# A nanobody interface with a mycobacterial WXG100 protein

This site on the target, a WXG100 family type VII secretion protein from Mycobacteriaceae, mixes hydrophobic and polar side chains across helices and loops. A binder has to cover the hydrophobic ones without stripping water from their polar neighbours and leaving them unpaired. All structures and outcomes here are computed, not measured.

Target sequence: MATSISAVEASQPARLVSAAADVGAMASQLDHLITTQRESIAELRDGWTGGAADAAIARGEQNLAVQEALRDKLHALQGVLASGGGQLNSARTALLDMVGDLRGQGWEISDDGVTTPPPNLSEAFRSVPQAYTLLIQRLLETYDVIDDETAHTFPIFEPGG

Starting nanobody: QVQLQESGGGSVQAGGSLKLSCAASGRTSSILLMGWFRQAPGQDREFVATISFDGGTNYADSVKGRFTISRDNAKNTGYLQMNSLKPEDTAVYYCAALLIASGRRLEDAVYWGQGTQVTVSS

Predicted complex (target, then binder):
């Protein structure tokens, strides 16, 4: 997908960073719950013997394993959101600041990043429009790469091949 | 702010070669373009060559084919290789750097070195 200046401007990668904080808080709450349950199983093991006790402990340990797997998934998700969201937000800010500065000085900039300078550009600066075009297009490409890498950290499988 | 220090000037006979260097310090990550200008006594400062951060070059017609501009981004240093020098190349050579304009006009974002003398004798 070709990313454009208007698409980057409409994006809200800071919300991915906020979501990472929320997911982190969920993982922490689950970790506290797991700790409490571990303590309860340890107390049960110390004070209760027999077939019913063995069965209760085994079920509790199975339930804990499921919760630990979920906590690990929440930590992985937190990492992806924080890293990808932060990098996308940095790339967005760099792009929009540069484009805004140039437009404020009378430059025309197409949505795909091609620059046209104000009139009367000195001969010495003849390569500046192409240099800015390349810089802007590299920022757009950087945004695409980060977005694609962030998407590829989640398992996405087509059913039935 | 960027500071520029030229070196490599001197005297040579016509047909000789010199290599100028320009070391940049300060906000070097903001340098969009580096270049060389020259000024002979009683003349206006004249564009010689520029190189953008992506390697794109531009040369004054009077030096094409004889001068080669290059840059080393890791050292923040620009170079001007001057071959087949002529007496009319005699001038003070100034390094210039154009920073990414941050709310400023292009002309106001150019920073200059102090100059190095090149003298080409017959």
């Amino acid at each position: 997908m070709a990313t454009s200046i208007s698409a980057v401007e409409a994006s809200q990668p800071a919300r991915l960073v906020s979501a990472a904080a929320d997911v982190g808080a969920m993982a922490s709450q689950l970790d506290h719950l797991i700790t409490t349950q571990r303590e309860s199983i340890a107390e049960l093991r110390d004070g209760w013997t027999g077939g019913a006790a063995d069965a209760a402990i085994a079920r509790g340990e199975q339930n804990l394993a499921v919760q630990e797997a979920l906590r690990d998934k929440l930590h992985a998700l937190q990492g992806v959101l924080a890293s990808g969201g932060g990098q996308l937000n940095s790339a967005r800010t760099a792009l929009l600041d540069m484009v805004g500065d140039l437009r404020g000085q009378g430059w025309e900039i197409s949505d795909d990043g091609v620059t046209t300078p104000p009139p009367n550009l000195s001969e010495a600066f003849r390569s500046v429009p192409q240099a800015y075009t390349l810089l802007i297009q590299r920022l757009l490409e950087t945004y695409d790469v980060i977005d694609d890498e962030t998407a590829h950290t989640f398992p996405i499988f087509e059913p039935g091949g | 702010q960027v500071q520029l220090q030229e070196s490599g000037g001197g005297s040579v006979q016509a047909g000789g070669s010199l290599k100028l260097s320009c070391a940049a310090s300060g906000r070097t990550s903001s340098i969009l373009l580096m270049g060389w200008f020259r000024q002979a006594p009683g003349q206006d400062r004249e564009f010689v060559a520029t190189i953008s951060f992506d390697g794109g070059t531009n040369y004054a017609d009077s030096v094409k084919g004889r001068f080669t501009i290059s840059r080393d981004n890791a050292k923040n240093t620009g170079y001007l290789q001057m071959n087949s020098l002529k007496p009319e190349d005699t001038a003070v050579y100034y390094c210039a750097a154009l920073l990414i304009a941050s709310g400023r006009r292009l002309e106001d974002a150019v920073y200059w070195g102090q100059g190095t003398q090149v003298t080409v004798s017959s």

Numbering is sequential along each chain and follows no antibody scheme. Residues are the binder's unless marked as the target's. Each variant is built on and compared with the reference, the best design so far, beginning with the starting nanobody.

## The CDRs along the target's 125–135 stretch

L33F+D54I changes CDR1's L33, which grazes target A124, F125, S127 and V128, and CDR2's D54, which rests on target L134. This variant is predicted to bind far less tightly than the reference. It has no reliable pose, so contacts cannot show which mutation is responsible.

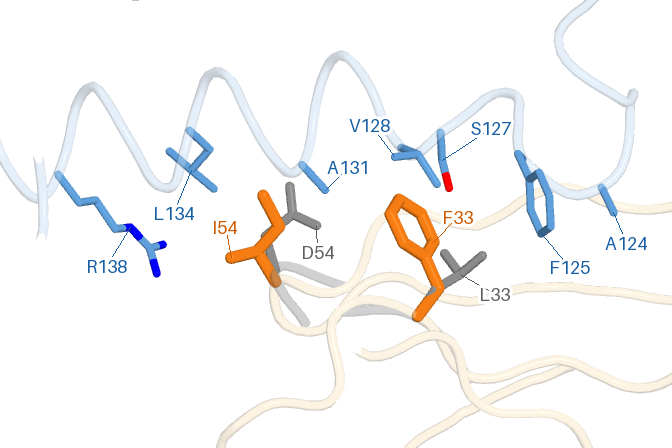
L33F+D54I is overlaid on the reference pose near target F125, V128 and L134, with old side chains gray, new ones orange and target residues blue. Each close-up shows one of several predicted models, with close polar atoms joined by dashes; only those that persist from model to model count as bonds in the text.

D54L+V110L alters D54 again, along with CDR3's V110, which lies against target F125. The pair is a large setback for predicted binding. Its placement is uncertain, but a hydrophobic neighbour alone seems a poor reason to introduce leucine.

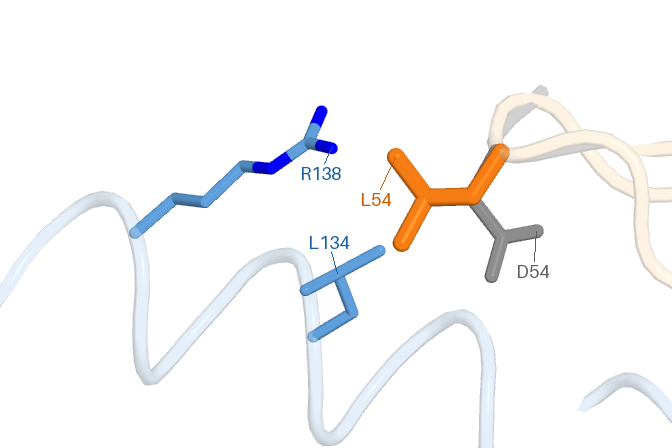
D54L is overlaid on the reference pose beside target L134 and R138.

F53L+S102N replaces a CDR2 ring lying on target A131 and L135 and a CDR3 serine that brushes target D101. The modelled variant engages the target much less strongly than the reference. No dependable pose emerges; leucine may cover the helix less fully than the ring does.

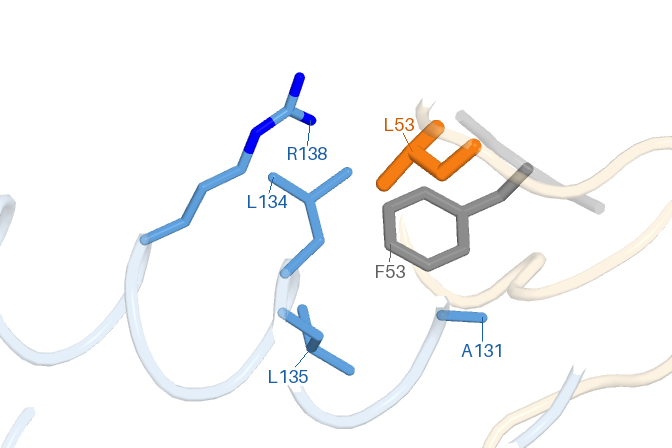
F53L is shown with target A131, L134, L135 and R138.

S52D+A101I changes CDR2's S52, just within reach of target A131, and CDR3's A101, which has a backbone hydrogen bond to target Y132. Predicted affinity seems to stay about where it was. I101 keeps that bond and reaches target L102, while D52 only skims target A131 and L134. L32 and L33 gain packing, but F47 loses target E123 and A124, and F53 loses target A131. These shifts may cancel, and neither mutation is carried forward.

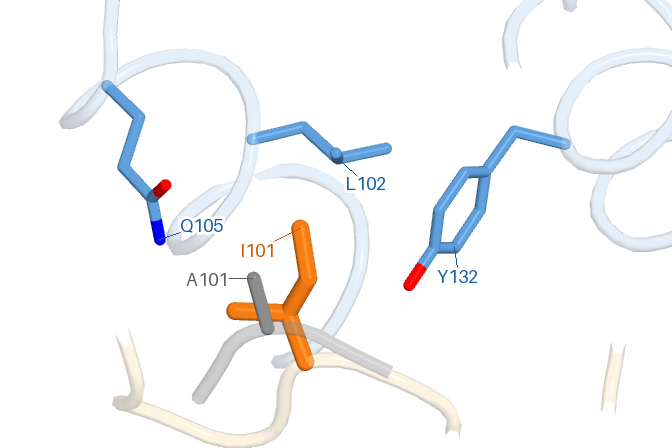
A101I is shown with target L102, Q105 and Y132.

L32A+A101V shortens CDR1's L32, which sits against target A131 and Y132, and enlarges the alanine bonded to target Y132. For computed binding, the pair is strongly detrimental. The pose is unresolved. Since a variant with the larger isoleucine at 101 holds level, lost L32 packing is the likelier cause.

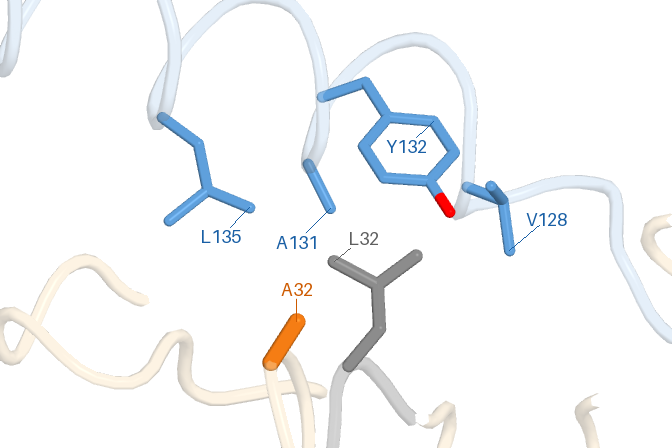
L32A is shown with target V128, A131, Y132 and L135.

D54G+L98T removes the side chain beside target L134 and changes a CDR3 leucine touching target F125 and V128. The variant is expected to bind less tightly than the reference. It cannot be placed with confidence, though a small polar threonine plausibly suits those hydrophobic partners poorly.

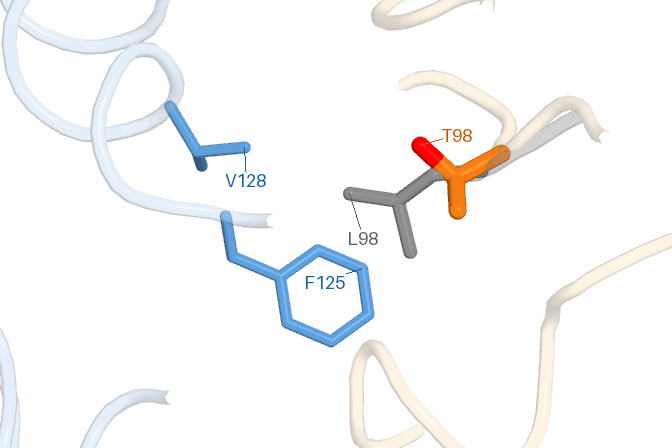
L98T is shown with target F125 and V128.

## The flanks, near target Q105 and S127

D54Q+R105Y changes the aspartate on target L134 and a CDR3 arginine in marginal contact with target Q105. Together they are a major setback for modelled binding, with no trustworthy contacts to explain it. Hydrophobic, minimal and polar replacements of D54 have now all accompanied losses, suggesting that the aspartate matters.

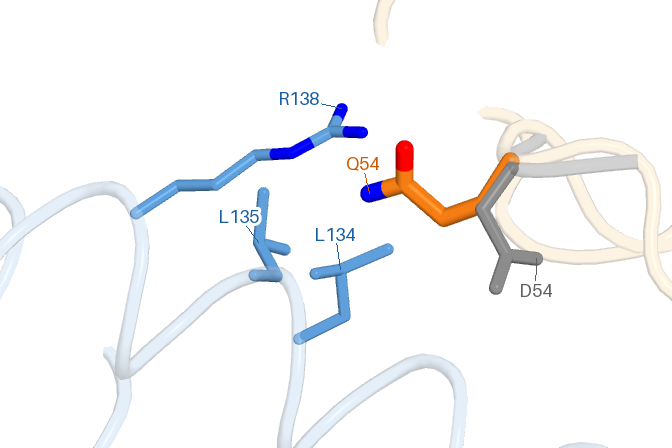
D54Q is overlaid on the reference pose near target L134, L135 and R138.

T50L+R104S replaces CDR2's T50, which lightly touches target A124 and S127, and CDR3's R104, which has a backbone hydrogen bond to target Q105. The variant is predicted to engage the target far less strongly than the reference. Its geometry is uncertain: leucine might crowd the interface, or serine might change the shape of CDR3.

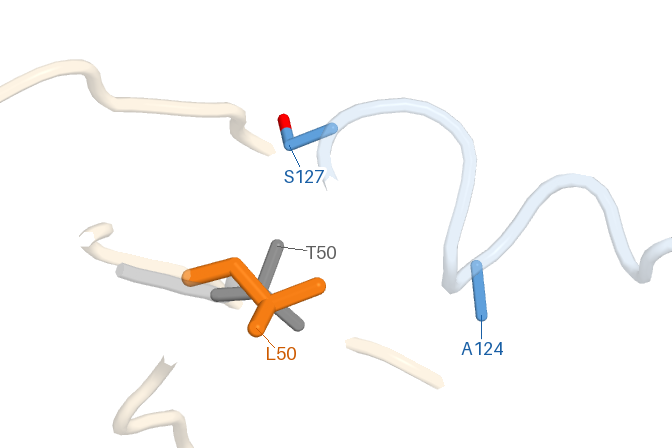
T50L is shown with target A124 and S127.

T50Q+N58Y enlarges the same threonine and CDR2's N58, which grazes target E123 and R126. The pair appears to leave computed affinity lower. No reliable pose results, so a shortage of room here is only a possibility.

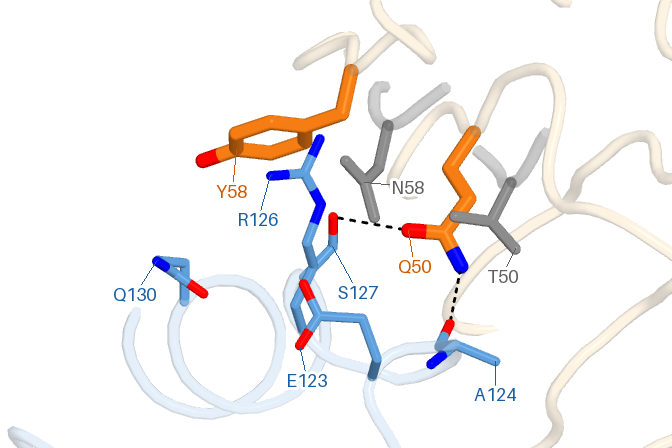
T50Q+N58Y is shown with target E123, A124, R126, S127 and Q130.

## The hydrophobic face, around target M98, F125 and L135

F53W+A101V enlarges both the ring on target A131 and L135 and the alanine bonded to target Y132. For predicted binding the pair is beneficial, and this variant becomes the reference. W53 keeps the old packing, extends to target L134 and R138, and hydrogen-bonds to the backbone of target A131. V101 trades the bond to target Y132 for packing against target M98 and D101.

Elsewhere, L33 settles onto target F125 and V128, T50 bonds to the backbone of target A124, and L98 leaves target V128. Tryptophan's broader ring and NH donor offer a plausible explanation, although valine may share the credit. Its presence here also points again to L32A as the liability in L32A+A101V.

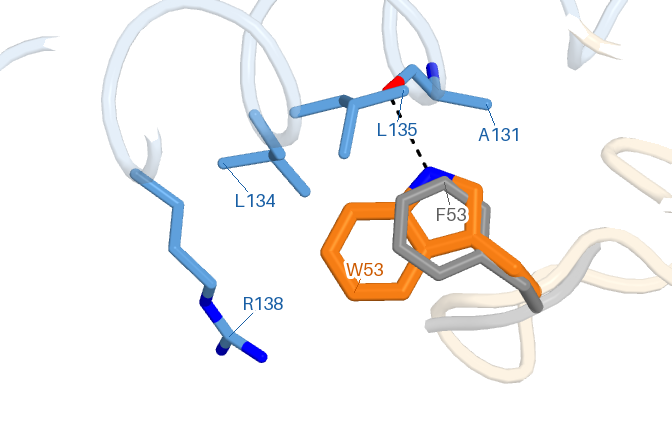
F53W is shown with target A131, L134, L135 and R138.

R104K+V110E changes the arginine with a backbone bond to target Q105 and the valine on target F125. This variant is computed to bind much less tightly than the new reference. Its pose is undetermined, but burying a carboxylate against phenylalanine would probably be costly.

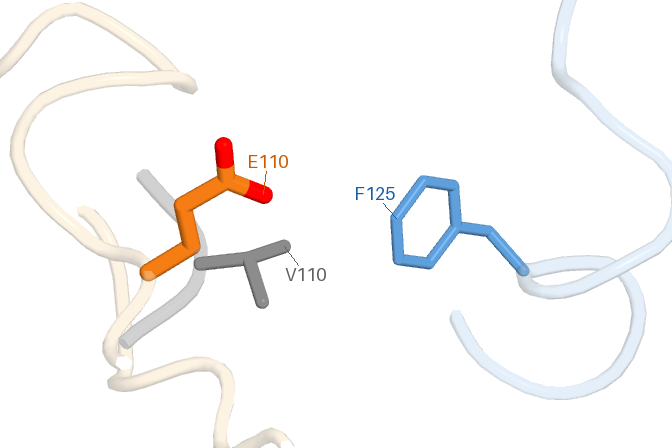
V110E is overlaid on the reference pose beside target F125.

S30I+I100P changes CDR1's S30, which has no consistent target contact, and CDR3's I100, which touches target M98 and L135 and has a backbone hydrogen bond to target Y132. The pair improves predicted binding and is carried forward as the reference. P100 preserves those contacts, while I30 only brushes target L135. S52 and N58 gain hydrogen bonds to target S127, D54 gains packing on target A131, and L32 loses packing on target V128. Proline may stiffen CDR3 in a shape that seats CDR2 better, but its effect is not isolated.

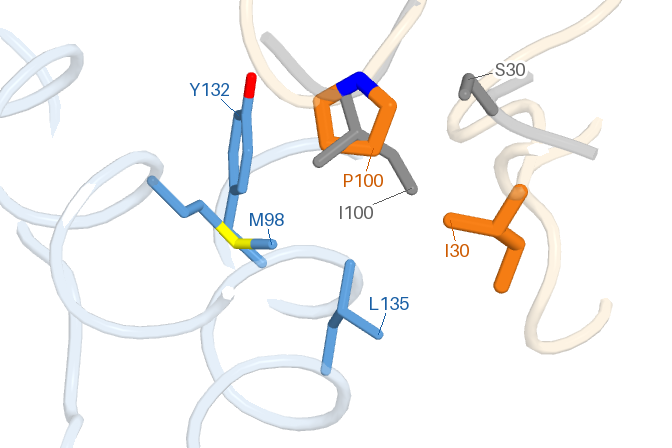
S30I+I100P is shown with target M98, Y132 and L135.

## The polar contacts and the target's F125 loop

D54N+S102V alters D54, now against target A131 and L134, and S102, now joined to target D101 by a backbone hydrogen bond. The modelled variant engages the target far less strongly than the reference. N54 retains only target L134, and V102 merely grazes target D101. The S52 and N58 bonds to target S127 also vanish. These losses apparently outweigh a V101 backbone bond to target Y132 and the separation of framework D61 from the like-charged target E123.

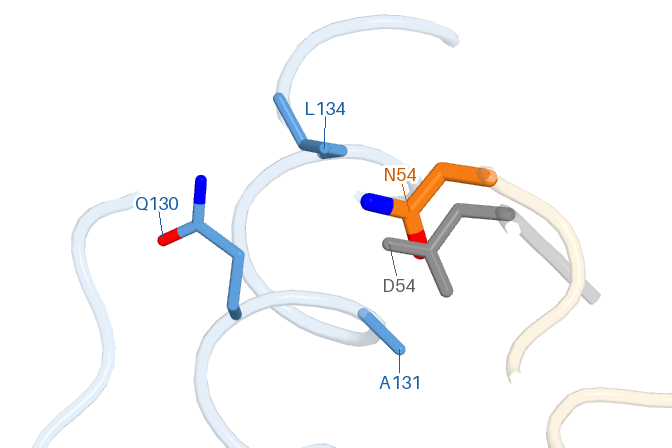
D54N is shown with target Q130, A131 and L134.

T50S+L106G trims T50, which both touches and bonds to target A124, and CDR3's L106, which lies against target W107 and F125. The pair seems to leave predicted affinity much lower. No pose is dependable, but glycine probably uncovers the aromatic patch and loosens the loop.

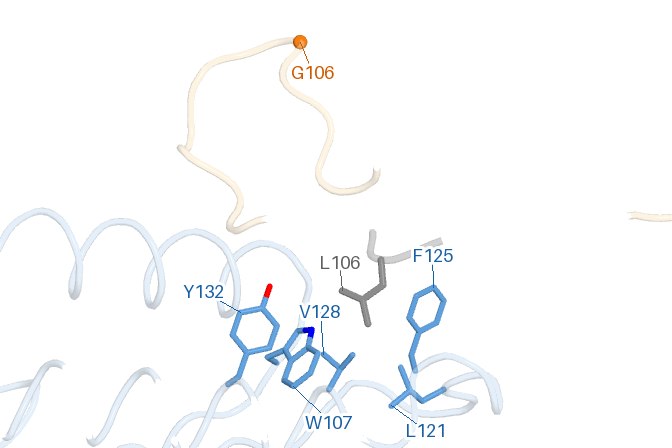
L106G is overlaid on the reference pose near target W107, L121, F125, V128 and Y132.

G56S+G103K adds side chains to CDR2's G56, which skims target S127, and CDR3's G103, which has backbone hydrogen bonds to target D101 and Q105. For computed binding, the pair is detrimental. S56 remains peripheral. K103 packs against target D101 and forms a salt bridge with it, but loses glycine's bonds. S102 gains a backbone bond to target Q105 and L106 reaches target V128, while CDR2 loses its bonds to target S127 and D54's packing on target A131. The salt bridge apparently does not repay this rearrangement.

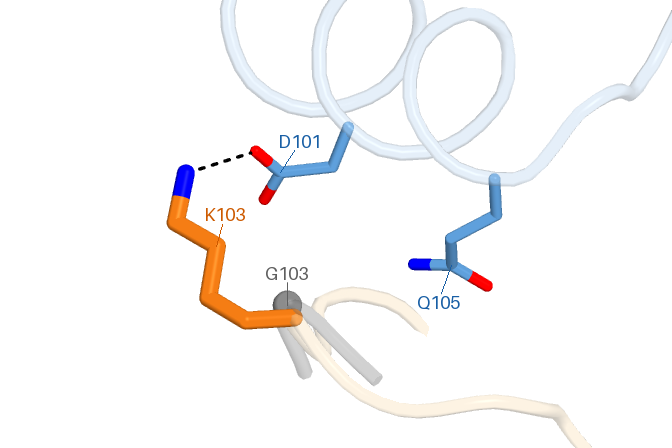
G103K is shown with target D101 and Q105.

L33Y+R105K replaces the leucine on target F125 and V128 and an arginine that now has a backbone bond to target Q105. The variant is predicted to bind far less tightly than the reference. Its contacts are unresolved, but both aromatic replacements of L33 accompany large losses, suggesting limited space.

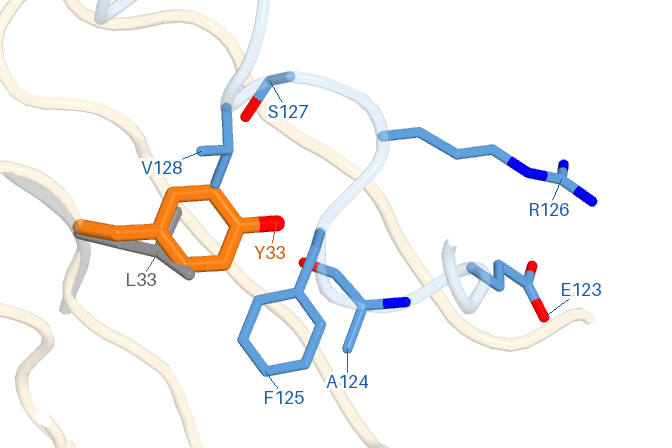
L33Y is overlaid on the reference pose near target A124, F125, S127 and V128.

## The whole interface

The best design is S30I+F53W+I100P+A101V. It is predicted to bind far better than the starting nanobody, with moderate confidence in the modelled interface.

Final sequence: QVQLQESGGGSVQAGGSLKLSCAASGRTSIILLMGWFRQAPGQDREFVATISWDGGTNYADSVKGRFTISRDNAKNTGYLQMNSLKPEDTAVYYCAALLPVSGRRLEDAVYWGQGTQVTVSS

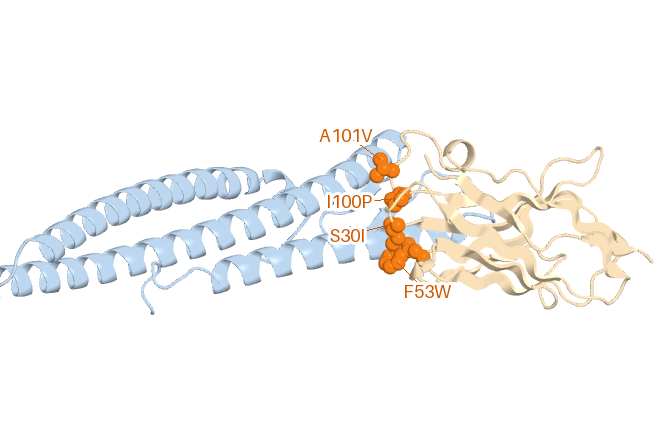
The final complex shows the target in pale blue and the binder in pale orange, with the S30I, F53W, I100P and A101V side chains as orange spheres.

Because mutations come in pairs, preferences at single positions remain inferences. The predictions favor a hydrophobic centre: a broad aromatic with a hydrogen-bond donor at 53 against the target's A131–R138 helix, leucine at 32 on target A131 and Y132, and compact P100 and V101 on target M98. They also favor aliphatic L33, L106 and V110 around target F125.

Around that centre, they favor small polar residues: T50 bonded to target A124, S52 and N58 bonded to target S127, and aspartate retained at 54. S102, G103 and R105 supply backbone bonds to target D101 and Q105. The changes to avoid appear to be shrinking positions 32, 53 or 106, adding bulk at 33 or 50, placing polar groups at 98 or 110, and disturbing the binder's 102–105 segment, even for a new salt bridge.